Student: The target is a STAS/SEC14 domain-containing protein from Aquimarina, possibly just one domain of it.

Its sequence is: MITSYNFDYCLAEIYEDHIRVYINEGVTVVPEHISELNFVTKKHFENKFFVYLAVRINSYTIDPMIYVESNKIPNLLGIAIVSNDPKQRSQAKIEKVFTNKKLQQFDTLEEALDWKDEIIKKRKDGITTKDQ

The starting nanobody, numbered sequentially rather than by an antibody scheme, is: QVQLVESGGGLVQAGDSLRLSCAASGLTSIIYYMGWFRQAPGREREFVASINWSGGTTYGTDSVKGRFAISRDNAKNTMYLQMNSLKPEDTAVYYCAAILLLSPGDSKLYWGQGTQVTVSS

Modelled complex:
């Protein structure tokens, strides 16, 4: 962990190539929250690809319009939902409708981290192969 | 049983207007989100417009902004999409979607069966 941010609505932990976000119990996530998190991700992930890990240890609600904001982030490659709650599989399917990013649910953090490594590697390989 | 029924589609000429309606019935909780999606043959479904519980609206692309207007009648549980200056590229099946919020982190997404909009040049 490089650093962390403790906002009113979440804990955000910054890593080399990903952000882990723990939304607080009962929060409704709105586009303004995504704008604040995007300020953080711009600061830490300038000129490199990253993945967003939603670590869902609490119950919270999402305004689907947050994805209009996150869809505009060119270096965000994917969104991993980390939860072993069966309801989160259904929530992930709903959220996938609204995002243009890769989105996948995982039962464990380790699985999500493996997926993160895979999609970053594929994107980097695609760039180097095509350009030279 | 929650049901969404679209209406107002049809065959029109380029430059014409249409108004789509989506009527919701069988509601067991509040409608948190309502929106329109469309799907043209051989293409992926795309977001067109949405309206939230407080009346905030969002549009999917610049090509629909200024031509399409979404509105909602809460008394009738009905959402409308006013489509002006229609173009052949707007030809698609238009689907209504609604998200009902049961509790924090527990919501359900419902789809209508779709209404065809065909715009001839």
């Amino acid at each position: 962990m490089i650093t962390s941010y403790n906002f009113d609505y979440c804990l955000a932990e910054i890593y080399e190539d990903h952000i882990r976000v723990y939304i607080n119990e009962g929060v409704t996530v709105v586009p303004e929250h995504i704008s604040e998190l995007n300020f953080v991700t711009k600061k830490h992930f300038e000129n490199k690809f990253f993945v967003y890990l939603a670590v869902r240890i609490n119950s919270y609600t999402i305004d689907p319009m947050i994805y209009v904001e996150s869809n505009k982030i060119p270096n965000l490659l994917g969104i991993a939902i980390v939860s072993n709650d069966p309801k989160q599989r259904s929530q992930a399917k709903i959220e996938k409708v609204f995002t243009n990013k890769k989105l996948q649910q995982f039962d464990t953090l380790e699985e999500a981290l493996d997926w993160k490594d895979e999609i970053i590697k594929k994107r980097k390989d695609g760039i180097t192969t095509k350009d030279q | 049983q929650v049901q969404l029924v679209e209406s107002g589609g049809g065959l029109v000429q380029a430059g014409d207007s249409l108004r789509l309606s989506c009527a919701a019935s069988g509601l067991t909780s509040i409608i948190y989100y309502m929106g329109w999606f469309r799907q043209a043959p051989g293409r992926e479904r795309e977001f067109v417009a949405s309206i939230n519980w407080s009346g905030g609206t969002t549009y999917g692309t610049d090509s629909v902004k200024g031509r399409f207007a979404i509105s909602r009648d809460n008394a009738k549980n009905t959402m409308y999409l006013q489509m002006n200056s229609l173009k052949p590229e707007d030809t698609a099946v238009y689907y209504c979607a609604a998200i009902l919020l049961l509790s924090p982190g527990d919501s359900k997404l419902y789809w209508g069966q779709g209404t065809q909009v065909t715009v001839s040049s």

Where is the site?

Tutor: It spans the target's loop from Y60 to D63 and helical residues including P64, M65, Q91, I94, V97 and F98. Every structure and outcome here is a computed prediction, not a lab measurement.

Student: Consider Y33→F in the binder's CDR1. Does it raise, lower or preserve binding?

Tutor: It raises predicted binding and becomes the running best. Both rings rest against the target's P64, M65 and F98, a nonpolar patch that may prefer a ring without a hydroxyl. Binder F47 also gains contact with target V68, and binder P104 with target S59.

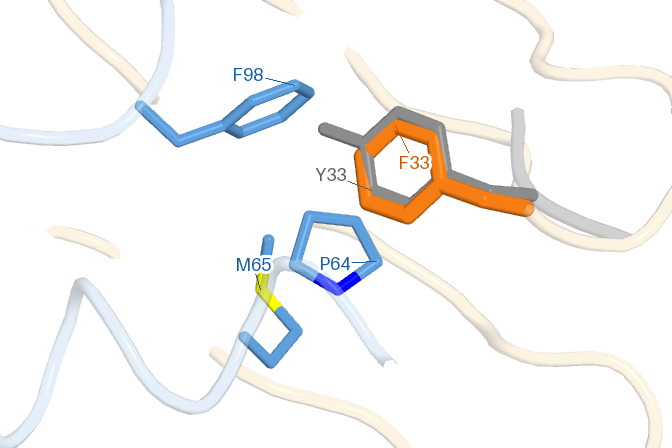
Y33→F beside target P64, M65 and F98, with the old side chain gray, the new one orange and target residues blue. Dashes in these pictures mark polar contacts in a single prediction; only those that persist from model to model count as bonds in the text.

Student: Could I31→L in CDR1 boost affinity?

Tutor: No, predicted binding stays about level, so the running best stands. Neither side chain keeps a contact with the target, though binder F47 loses target V68.

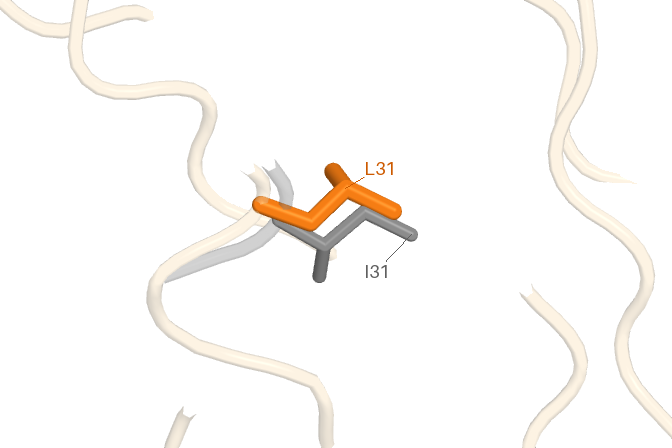
I31→L, with no target residue near enough to draw.

Student: Should I prioritize F33→R?

Tutor: No, predicted binding falls sharply. The ring's fit against target P64, M65 and F98 gives way to a complex that cannot be placed reliably. A flexible, charged side chain probably suits that greasy patch poorly.

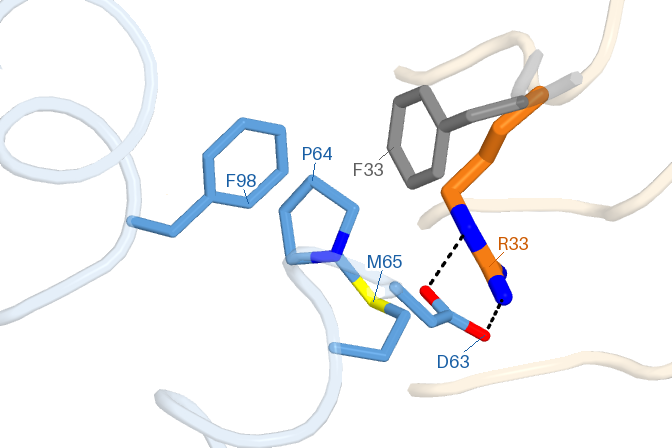
F33→R beside target D63, P64, M65 and F98.

Student: Consider G105→D in CDR3. Which way does binding go?

Tutor: Far down, in the prediction. Glycine makes a backbone-to-backbone hydrogen bond with target Y60, whereas aspartate touches and hydrogen-bonds to target S59. Binder P104 trades its S59 contact for a backbone hydrogen bond to target T61. The new bonds apparently cannot replace a pairing that may need glycine's small size or flexibility.

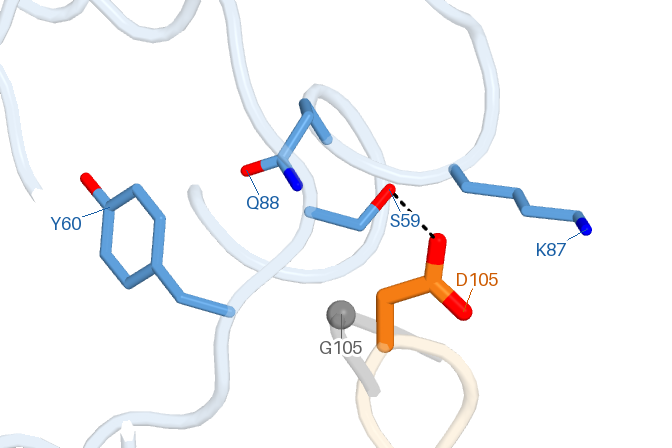
G105→D beside target S59, Y60, K87 and Q88.

Student: Could D106→T in CDR3 strengthen binding?

Tutor: No, it is predicted to weaken it. In the running best, aspartate lies against target K87 and forms a salt bridge with it. Neutral threonine only grazes target K87 and Q91, and binder P104 loses target S59. The missing charge pair is the likely cost.

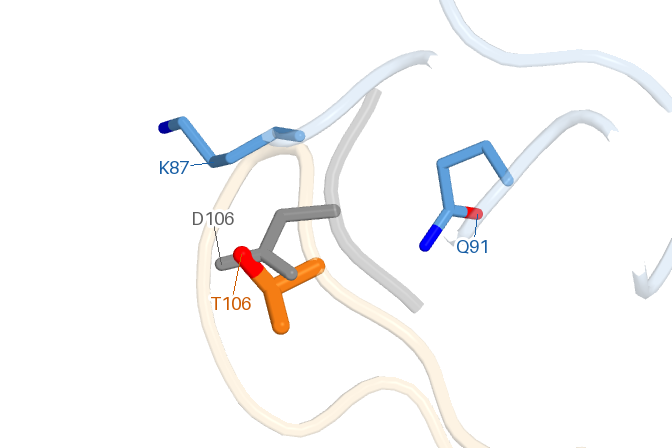
D106→T beside target K87 and Q91.

Student: Does a candidate with Y32→N in CDR1 deserve priority?

Tutor: Not particularly; predicted binding is about unchanged, and Y32 stays. Tyrosine lies along target T28, T61, I62 and D63, while asparagine hydrogen-bonds to the I62 backbone. Binder I99 gains contact with target I94, and binder S107 loses a hydrogen bond to target Q91. These changes may roughly cancel.

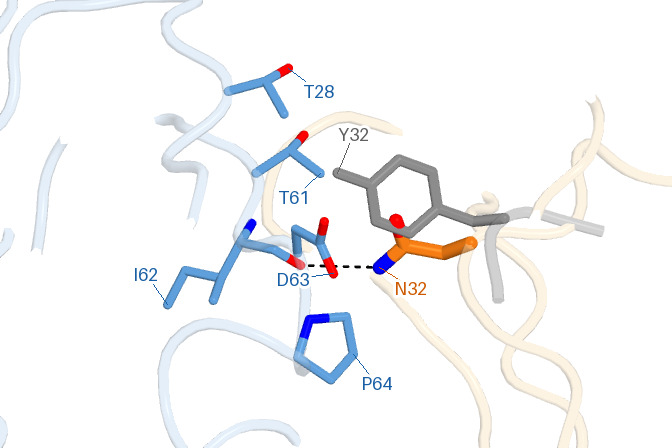
Y32→N beside target T28, T61, I62, D63 and P64.

Student: Consider F33→A. Does binding rise, fall or hold?

Tutor: It falls steeply in the prediction, and no dependable binding arrangement emerges. A lone methyl group presumably cannot fill the space the ring occupies against target P64, M65 and F98.

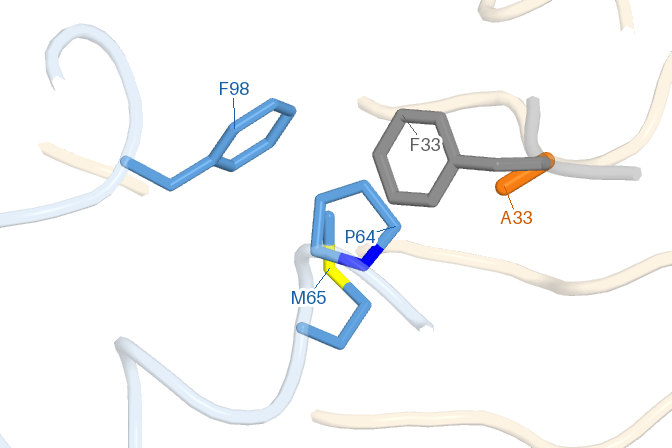
F33→A beside target P64, M65 and F98.

Student: Could F33→L improve affinity?

Tutor: No, expected affinity drops greatly. Leucine merely brushes target D63, P64 and M65, and the ring's contact with F98 is gone. Being hydrophobic seems insufficient here without a broad, flat shape.

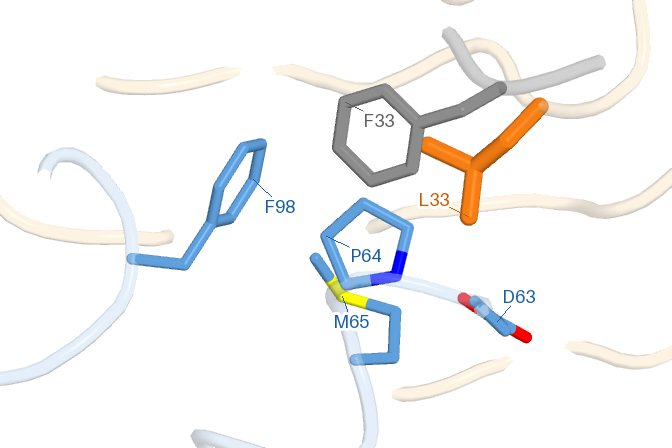
F33→L beside target D63, P64, M65 and F98.

Student: Should F33→V be high on my list?

Tutor: No, predicted binding falls. Valine only skims target D63 and P64, losing M65 and F98, which again suggests a need for the ring. The contacts don't explain why it suffers less than leucine.

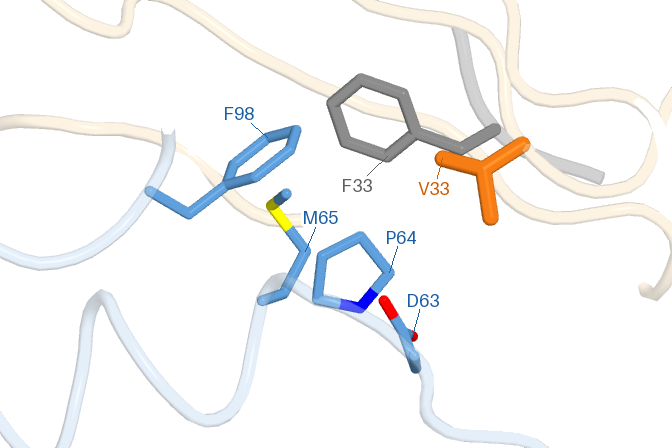
F33→V beside target D63, P64, M65 and F98.

Student: Take L109→E in CDR3. What happens to binding?

Tutor: It is predicted to be much weaker. Leucine sits against target I94, but with glutamate the binder's placement becomes uncertain. Pressing a charge against that nonpolar surface is probably costly.

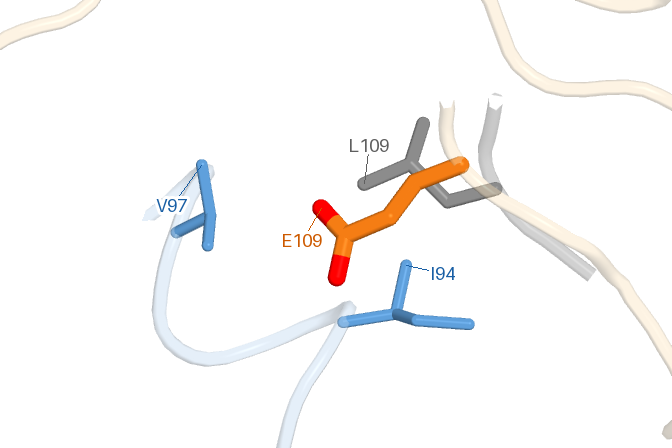
L109→E beside target I94 and V97.

Student: Could G55→S in CDR2 boost binding?

Tutor: Yes, predicted binding rises, and S55 joins F33 in the running best. Neither glycine nor serine steadily touches the target. Elsewhere, binder Y59 gains target M65, while binder T58 loses M65 and binder F47 loses target V68. Serine may shift the loop, but the contacts give no clear cause.

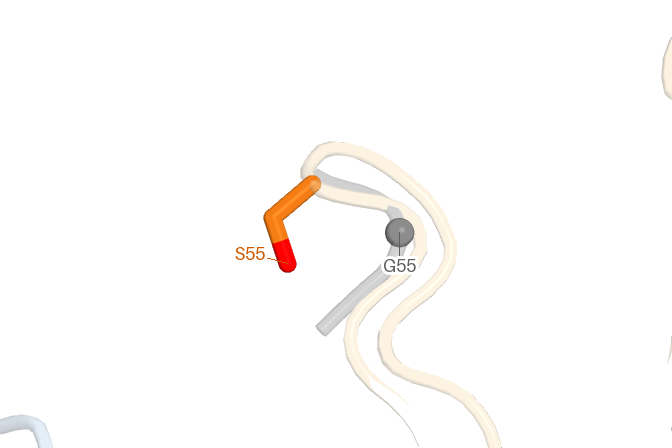
G55→S, with no target residue near enough to draw.

Student: Should I prioritize I31→L on this running best?

Tutor: Yes, computed binding improves, so the running best now carries L31, F33 and S55. Position 31 again has no lasting target contact before or after, leaving the gain unexplained. The same mutation was neutral earlier, so its effect may depend on S55 or reflect variation between predictions.

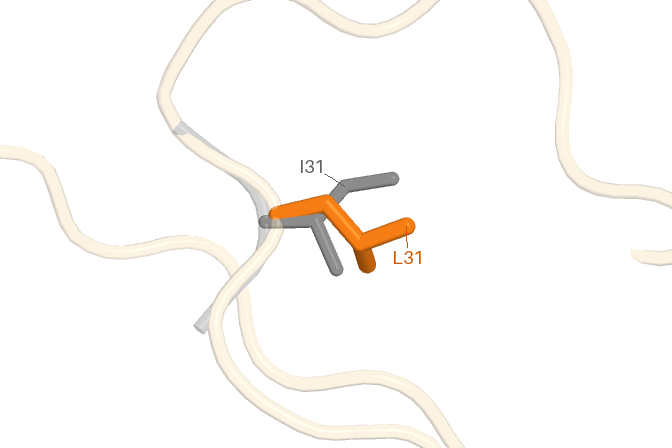
I31→L in the S55 background, with no target residue near enough to draw.

Student: Consider L101→F in CDR3. Is binding raised, lowered or preserved?

Tutor: Greatly lowered, by the prediction. Both side chains touch target T61, but binder Y32 loses target I62, and binder D106 loses its packing and salt bridge with target K87. The bulkier ring may push other parts of the interface out of place.

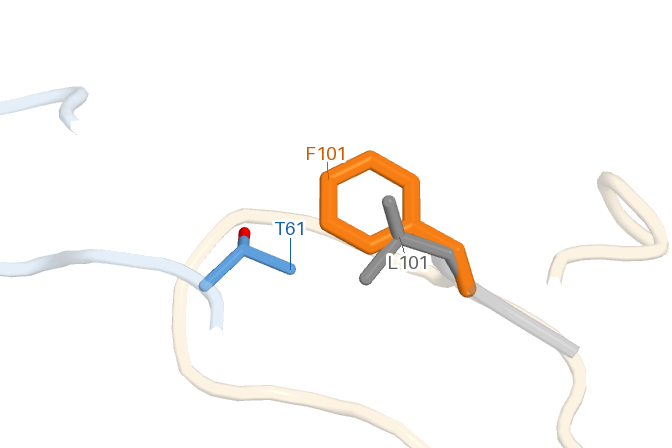
L101→F beside target T61.

Student: Could Y59→F in the binder's CDR2 increase affinity?

Tutor: No, modelled affinity stays about level, and Y59 remains. Tyrosine meets target P31 and M65, while phenylalanine meets M65 and V68. Exchanging one nonpolar partner for another looks like an even trade.

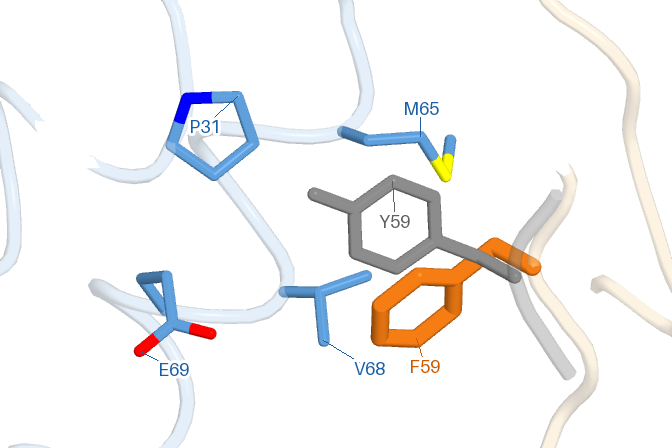
Y59→F beside target P31, M65, V68 and E69.

Student: Is L109→S a candidate to prioritize?

Tutor: No, predicted binding drops heavily. Serine still touches target I94, but binder S107 loses its backbone hydrogen bond to target Q91. Together with glutamate, this suggests the position needs nonpolar bulk, perhaps also to steady the loop.

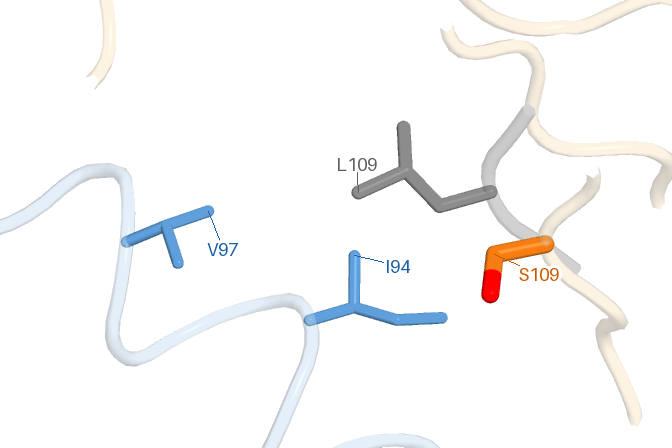
L109→S beside target I94 and V97.

Student: Consider I30→L in CDR1. Does binding change?

Tutor: Predicted binding is essentially preserved, and the mutation is not kept. Neither residue makes a persistent target contact, which fits the lack of effect.

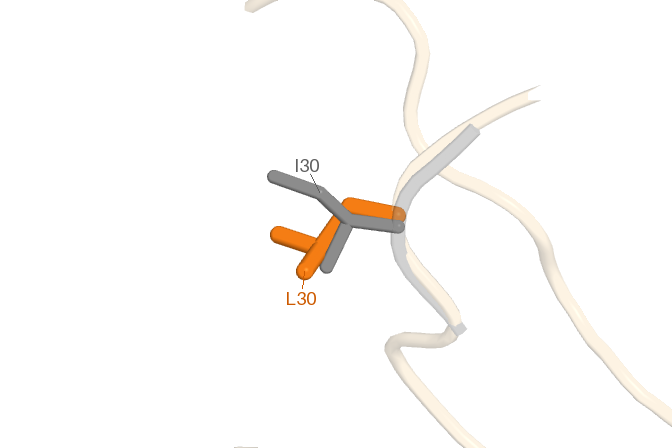
I30→L, with no target residue near enough to draw.

Student: Which candidate is best overall?

Tutor: The one combining I31→L, Y33→F and G55→S. It is predicted to bind far better than the start, with a confidently modelled interface.

Its sequence is: QVQLVESGGGLVQAGDSLRLSCAASGLTSILYFMGWFRQAPGREREFVASINWSSGTTYGTDSVKGRFAISRDNAKNTMYLQMNSLKPEDTAVYYCAAILLLSPGDSKLYWGQGTQVTVSS

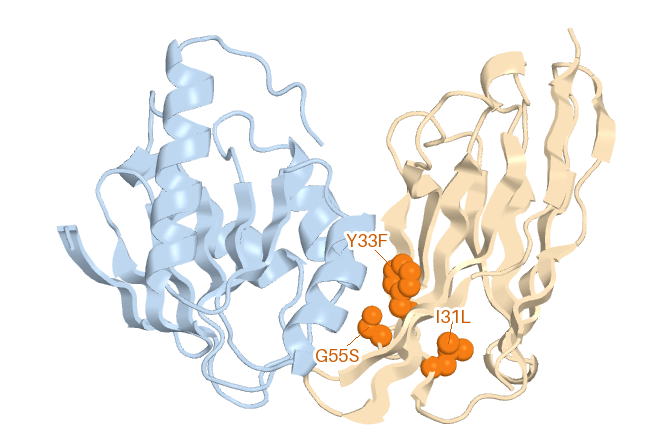
The final complex, with the target pale blue, the binder pale orange and the side chains that differ from the start as orange spheres.

Student: What does this target want from a binder?

Tutor: The predictions favor an aromatic ring at binder position 33, preferably phenylalanine, against target P64, M65 and F98. In CDR3 they favor L101 on target T61, G105 pairing with the target's Y60 backbone, acidic D106 opposite target K87, and nonpolar L109 on target I94. Binder S107 hydrogen-bonds to target Q91, and framework F37, F47 and W111 add nonpolar contacts, though no mutation tests these.

Binder positions 30, 32 and 59 tolerate the substitutions tried, while L31 and S55 help without steady target contact. The predictions argue against removing the ring at 33, putting phenylalanine at 101 or aspartate at 105, neutralizing 106, or making 109 polar or charged.